Researcher: The starting design is a 74-residue minibinder against corrinoid adenosyltransferase.

Target sequence: MRIYTRTGDGGTTGLSGGERIPKSDPLMEAVGTVDELNAAVGVARAHLGQGDLADHLASVQGWLFELGAEVAAPQKKRHFFETLDDSHVQRLEQWIDEMAEGLEELRNFILPGGSKAASHLHLARAVCRRSERSIVELSQIESLRPVVLQFLNRLSDWLFVAAREASRQEGVEDSKWNTLGA

Starting binder: SSDPHVQRLIRNAEELLEEGEDDEETIMALLELALNKIRVLEGDQEAFEVLRELKSGEISQEEALERLKEIANR

In silico complex, binder last:
């Protein structure tokens, strides 16, 4: 028994082998990855004590609720949920700069790891990058505000720096690529 | 709540209700979003109760909006 049928080949085809398009819903993928990203941030936050980083992660979760609602809304209703704007991207940039002042200059790749919170923030960054791809795919068939991708792109940068900051706060060194064999 | 995003979501829900729009799903999504922001970020127990009652159907969208406005303006 096959897992799929070729009757009508899903309504569209153009590739050899009789199958052209796996049935996926770009909207459901985009919504799901934003929701997953929010959960990953929440897990990382659960490993942090009180402080600015935990507060910033909470703010990010609130903004991801808003972003998710905007993306999930039918295209003609999205404007009711357009609460995020450039100022939130600028806030992430400000937070990156503030953390970077206390971090060692990085001239090597680092391995995803470190403290428990840092490890989860690196995972959240991977999910964030996948969410970006899902939003790009959705944007090819529906209109989305540019700030949606701009926010996720900057959030990916912020999560990387936040992971380094989490390890620094816990006294755990980043694992640098060229130092693992020593 | 002094969160301008919550206030904007409230205004959007209010406009849809006042216009007599048959858009129950959009109104529900707006109310849920605003209530969840207050519940999760501010730890507000009344927002949690309003959200629970709204989702269970114990209160109407109009009642939930009015209670949300009270919570957001204190």
């Amino acid at each position: 028994m096959r897992i799929y049928t070729r009757t009508g080949d899903g309504g569209t085809t153009g590739l050899s082998g009789g199958e052209r398009i796996p049935k996926s819903d770009p909207l459901m993928e985009a919504v799901g990855t934003v929701d997953e990203l929010n959960a990953a941030v929440g897990v990382a936050r659960a490993h942090l004590g009180q402080g600015d980083l935990a507060d910033h992660l909470a703010s990010v979760q609130g903004w991801l609720f808003e972003l998710g609602a905007e993306v999930a809304a039918p295209q003609k209703k999205r404007h009711f949920f357009e609460t995020l704007d450039d100022s939130h991207v600028q806030r992430l940039e400000q937070w990156i700069d503030e953390m970077a002042e206390g971090l060692e200059e990085l001239r090597n790749f680092i391995l995803p790891g470190g403290s428990k919170a840092a490890s989860h923030l690196h995972l959240a960054r991977a999910v964030c990058r996948r969410s970006e791809r899902s939003i790009v795919e959705l944007s090819q068939i529906e209109s989305l505000r540019p700030v949606v991708l701009q926010f996720l792109n900057r959030l990916s940068d912020w999560l990387f720096v936040a992971a380094r900051e989490a390890s620094r706060q816990e006294g755990v060194e980043d694992s640098k690529w060229n130092t693992l064999g020593a | 709540s002094s969160d301008p995003h919550v206030q904007r979501l409230i205004r959007n829900a209010e406009e849809l209700l006042e216009e007599g729009e048959d858009d129950e799903e959009t109104i529900m999504a707006l109310l849920e979003l605003a209530l969840n922001k207050i519940r999760v970020l501010e730890g507000d127990q009344e927002a949690f109760e309003v959200l629970r009652e709204l989702k269970s159907g114990e209160i109407s969208q109009e009642e939930a909006l009015e209670r949300l406005k009270e919570i957001a303006n204190r």

How does it sit?

Modeller: All the structures and outcomes here are predictions, untested by experiment. The binder's helix 1 lies along target F80, E82 and T83. Helix 2 covers target F80, F81, F65 and G62. Binder D23 forms a salt bridge with target K77, and binder K37 another with target E66.

Researcher: Round 1 makes the replacements K37H and L41M in helix 2. What happens?

Modeller: The calculation strongly disfavors them. Binder K37 paired with target E66, and L41 rested against target G62. The variant has no reliable pose, but mostly neutral histidine is probably a poor substitute in a salt bridge.

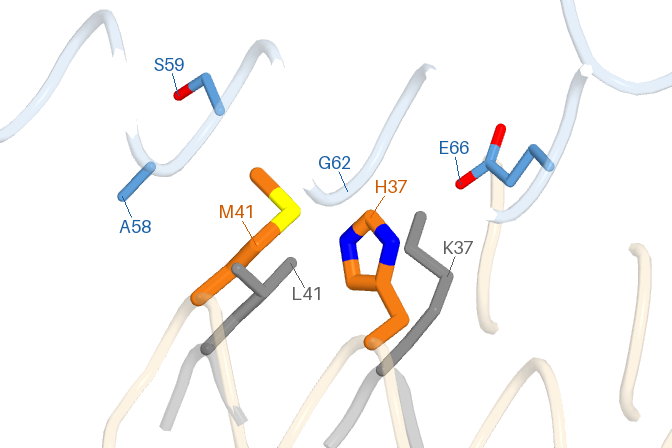
L41M and K37H (old side chains gray, new orange) beside target A58, S59, G62 and E66 (blue). In every panel, a dashed line is a polar contact in that particular model; the text goes by what most predictions agree on, which may be fewer bonds.

Researcher: What about D23T in the loop, with V40Q in helix 2?

Modeller: Computed binding goes down. Threonine only grazes target K77, losing the salt bridge, while glutamine trades packing on target F65 for a faint touch on G62. Binder H5 also loses its contacts with target E66 and H88, and new contacts with K77 apparently don't compensate.

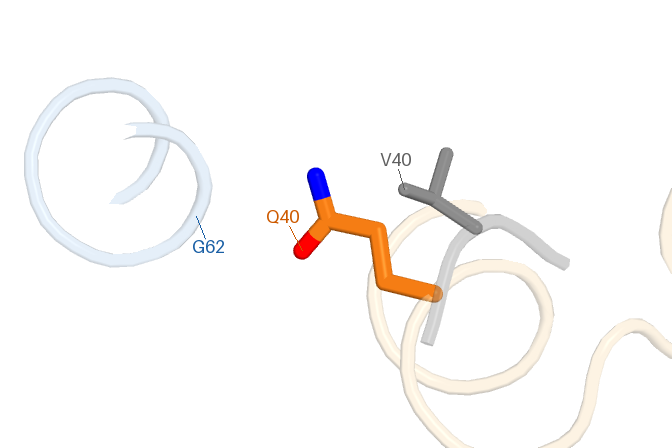
V40Q near target G62, with the old binder laid onto the new pose.

Researcher: Round 3 combines L9K in helix 1 with L30K and L33Q in helix 2.

Modeller: That is expected to be a much weaker binder, with no dependable placement. These leucines covered target T83, F80, F81, F65 and E66. Burying charged or polar groups against so aromatic a surface is probably costly.

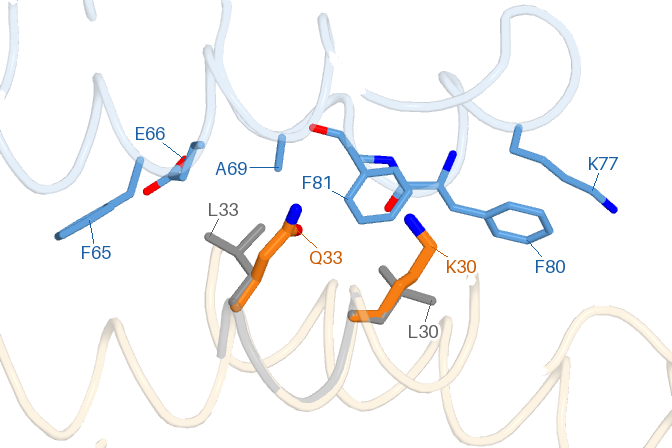
L33Q and L30K laid onto the earlier pose, near target F65, E66, F80 and F81.

Researcher: And D23I with L33I?

Modeller: The pair is far inferior by the score, and its pose is uncertain. Isoleucine cannot keep the salt bridge to target K77, and at position 33 it may fit differently against target F65 and E66.

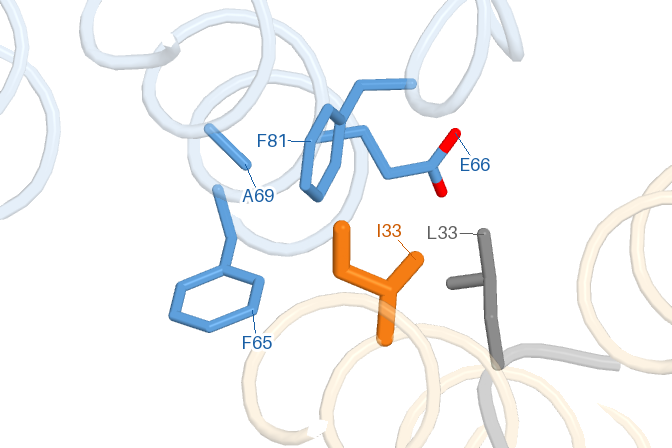
L33I among target F65, E66, A69 and F81.

Researcher: Round 5 puts T26D and L41I in helix 2.

Modeller: Computed binding falls sharply, leaving no trustworthy pose. Binder T26 lay against target F81, and L41 against target G62. A carboxylate beside the phenyl ring may be poorly solvated, though neither replacement is tested alone.

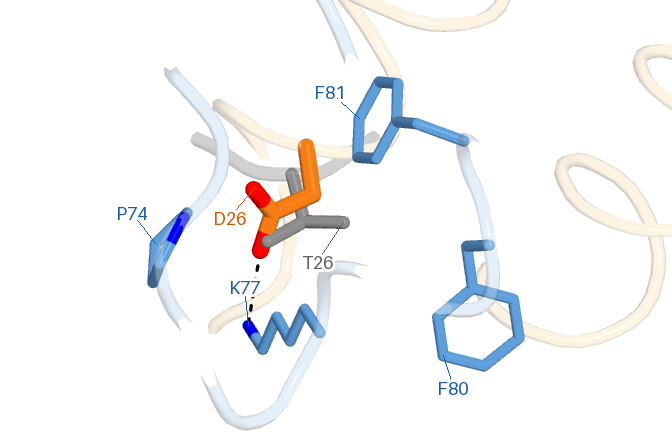
T26D near target P74, K77, F80 and F81.

Researcher: How does N12K in helix 1 fare with D23N?

Modeller: It is computed to be very unfavorable. Binder N12 packed against target F80 and hydrogen-bonded to its backbone, while D23 paired with target K77. No clear pose emerges, but removing an acid and adding a lysine could repel K77.

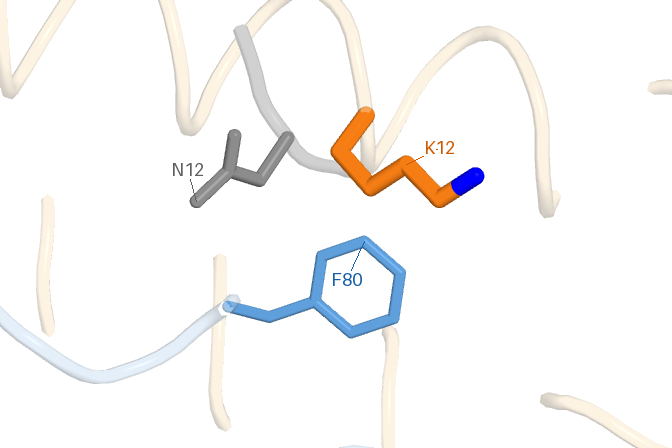
N12K beside target F80.

Researcher: Round 7 pairs A29F with L33I, both in helix 2.

Modeller: This is heavily disfavored by the calculation, so the start remains the running best. Binder A29 sat against target F81, and L33 against target F65 and E66. A ring may not fit where alanine did, though the new arrangement is unresolved.

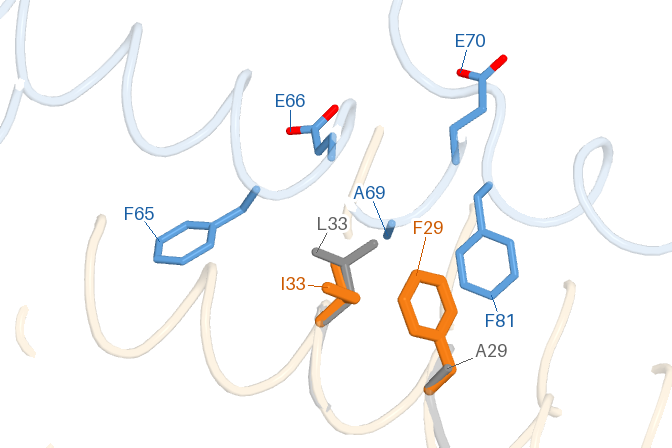
L33I and A29F laid onto the earlier pose, near target F65, E66, A69 and F81.

Researcher: What about E25D, N36V and V40R along helix 2?

Modeller: Computed binding goes up, and this becomes the running best. Binder positions 25 and 36 had no steady contacts; now D25 meets target S16 and V36 covers target F65. Position 40 moves from F65 to target G62, while binder H5 loses target E66 and H88. Valine plausibly suits the aromatic ring, but the gain belongs to the trio.

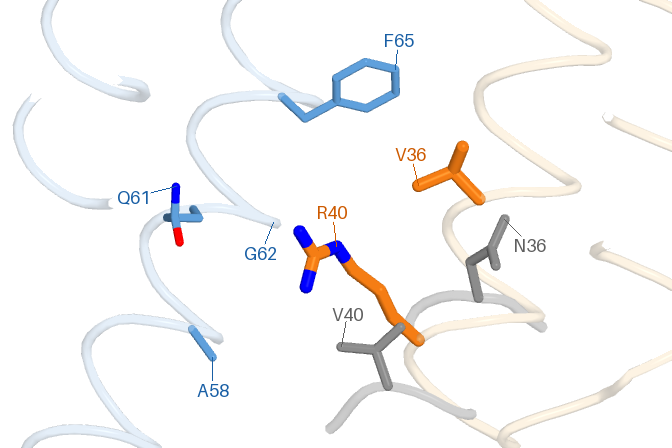
V40R and N36V beside target A58, Q61, G62 and F65.

Researcher: Round 9 adds T26Q and K37N to that design.

Modeller: The result is inferior by the score. Binder Q26 keeps target F81 and exchanges K77 for P74. Binder N37 offers target E66 only a hydrogen bond, and R40 leaves target G62. The lost charge pairing may outweigh the contacts helix 1 gains.

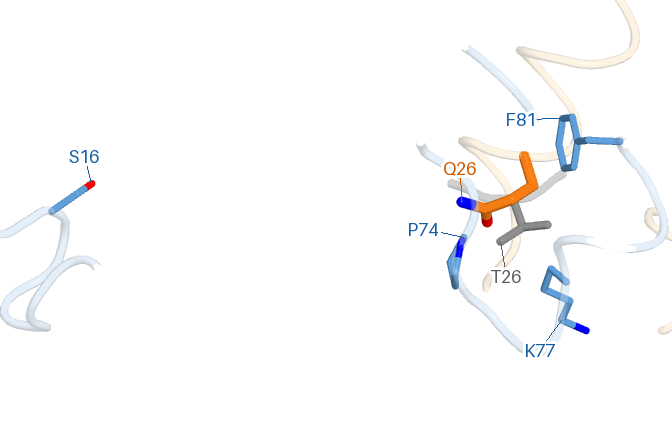
T26Q among target S16, P74, K77 and F81.

Researcher: And L16A in helix 1, with L33F?

Modeller: A far weaker binder is expected, with no settled pose. Alanine probably cannot reach target F80 as leucine did, and phenylalanine may crowd target F65 and E66.

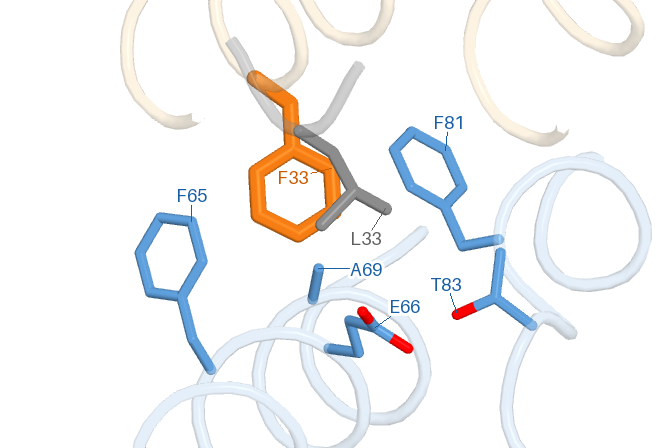
L33F near target F65, E66, A69, F81 and T83.

Researcher: Round 11 brings N12W, plus K55Y in helix 3.

Modeller: Computed binding drops steeply, and the binder cannot be placed reliably. Its K55 only brushed target M1, so the likelier cause is bulky tryptophan disrupting asparagine's hydrogen bond to the target F80 backbone.

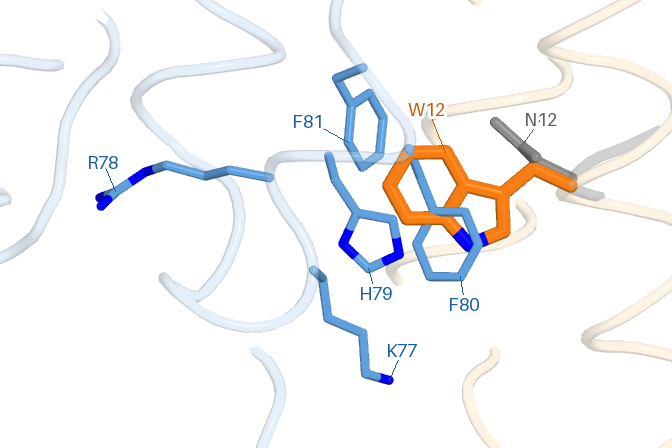
N12W laid onto the earlier pose, beside target K77 through F81.

Researcher: What do D23E and the helix 3 replacement S56L do?

Modeller: They are disfavored by the calculation. Glutamate preserves the salt bridge to target K77, and leucine gives up only a glancing contact with target M1. The contacts don't explain this result.

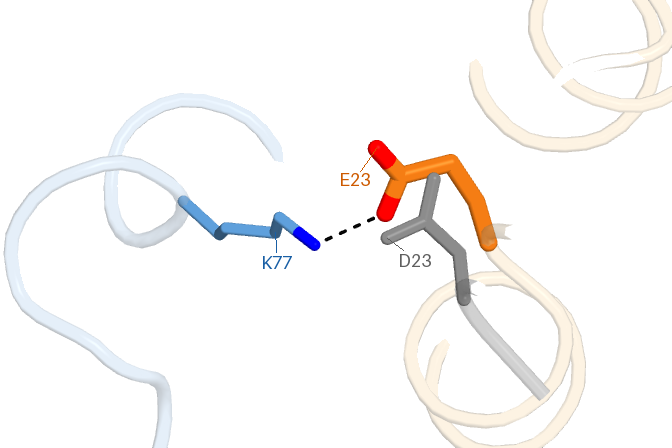
D23E beside target K77.

Researcher: Round 13 tries L16Y with D23Q.

Modeller: That variant is far inferior by the score and lacks a credible pose. Glutamine removes the charge that paired with target K77, and tyrosine may fit target F80 less well than leucine.

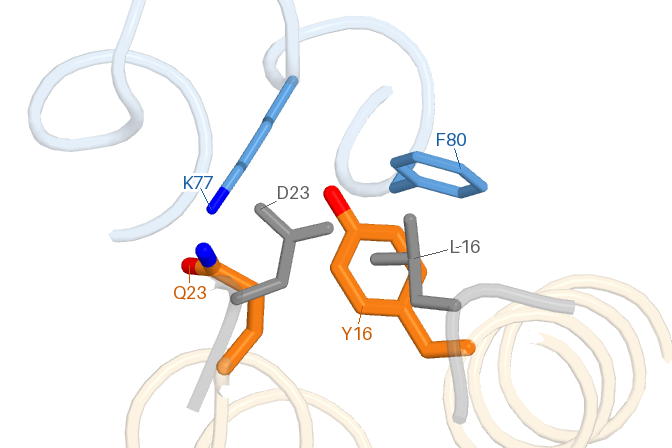
L16Y and D23Q near target K77 and F80.

Researcher: How about H5F in helix 1, with D25Q?

Modeller: The calculation strongly disfavors it. Histidine hydrogen-bonded to the target T83 backbone; phenylalanine cannot, although it packs against target F65, E66, A69 and T83. Glutamine loses target S16. The pose shifts, and target E66 loses packing from binder L33 and K37 while binder D3 brings a like charge close. The extra packing seems not to repay those costs.

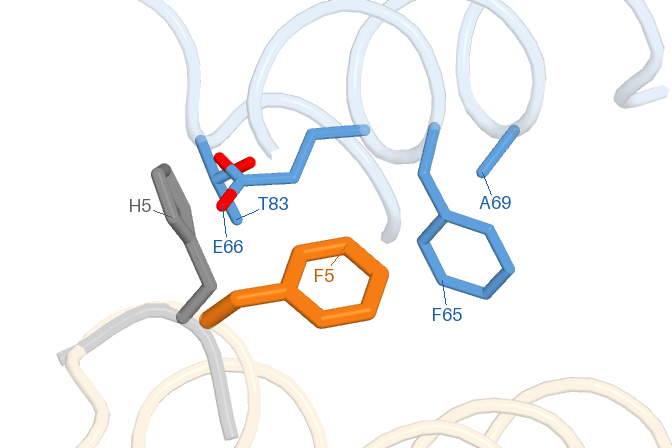
H5F near target F65, E66, A69 and T83, with the old binder laid onto the new pose.

Researcher: Round 15 makes R8F and L9R in helix 1, plus S56T.

Modeller: Together they are computed to be very unfavorable, with the pose in doubt. Phenylalanine cannot reproduce arginine's hydrogen bond to the target E82 backbone, and a charge may not suit leucine's place against target T83. Binder S56 hardly reached target M1.

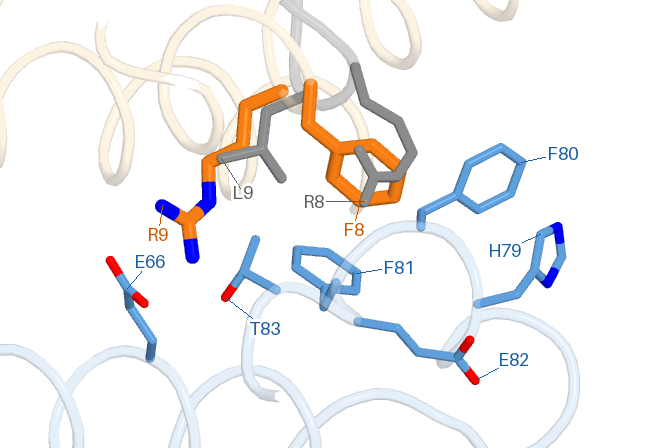
R8F and L9R near target E66 and H79 through T83.

Researcher: And R8K with L33V?

Modeller: This is expected to be a stronger binder, and both replacements carry forward. Lysine keeps the hydrogen bond to the target E82 backbone. Valine stays on target F65 but leaves E66. Less hydrocarbon against that acid might help, and would fit the results with larger residues at binder position 33, but neither change is isolated.

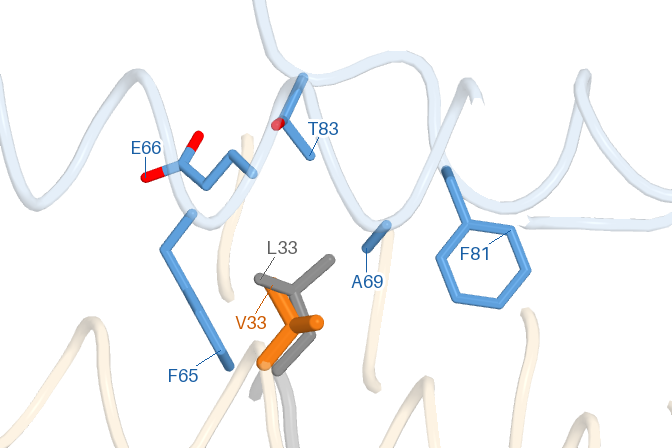
L33V among target F65, E66, A69, F81 and T83.

Researcher: Round 17 combines L30V and K37Y.

Modeller: Computed binding goes down a long way. Valine retains target F81 but loses F80, while tyrosine lies against target E66 without a salt bridge. Binder E32 also leaves target F65. Reduced aromatic coverage and the missing charge may both matter.

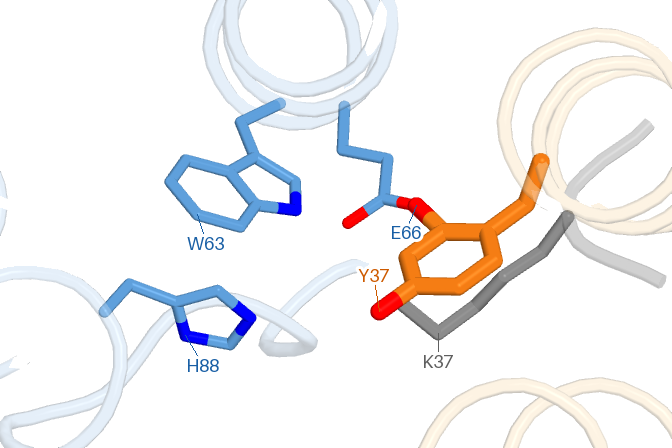
K37Y near target W63, E66 and H88.

Researcher: What about T26V, with Q61N in the binder's helix 4?

Modeller: The pair is favored by the calculation and becomes the running best. Threonine packed against target F81; valine, similarly shaped but nonpolar, also reaches target P74. Binder E21 takes over from D23 in pairing with target K77. Binder position 61 has no steady contact either way, so valine is the likelier contributor, though that is unproven.

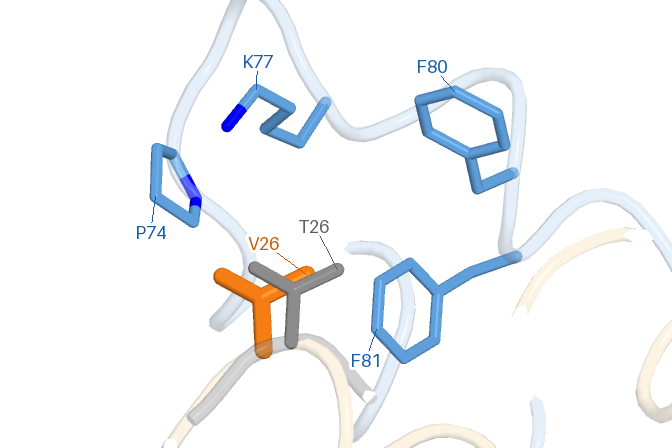
T26V beside target P74, K77, F80 and F81.

Researcher: Which design is best overall?

Modeller: That one, carrying R8K, E25D, T26V, L33V, N36V, V40R and Q61N. It is far superior to the start by the score. Its interface is confidently predicted, with binder R40 now joining K37 in salt bridges to target E66.

Final binder: SSDPHVQKLIRNAEELLEEGEDDEDVIMALLEVALVKIRRLEGDQEAFEVLRELKSGEISNEEALERLKEIANR

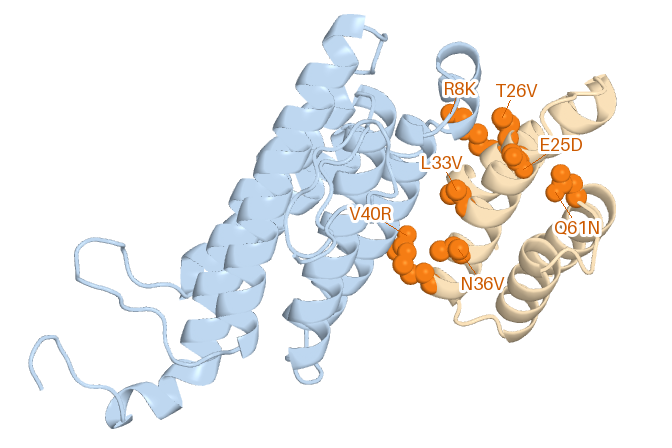
The final complex, with the target pale blue, the binder pale orange and side chains that differ from the start as orange spheres.

Researcher: So what does this target want from a binder?

Modeller: The predictions favor aliphatic side chains over its phenylalanines: binder L16 and L30 on target F80, binder V26, A29 and L30 on target F81, and binder V33 and V36 on target F65. Alongside, binder H5, K8 and N12 hydrogen-bond to the target backbone at T83, E82 and F80, with binder L9 against T83. Target E66 is best met by positive charges at binder 37 and 40, and target K77 by an acid in the binder's loop.

The replacements always came in groups, so single-position lessons are inferences. Still, the predictions argue against removing those salt bridges, putting charges into the nonpolar face, or adding aromatic rings where compact or hydrogen-bonding side chains already fit.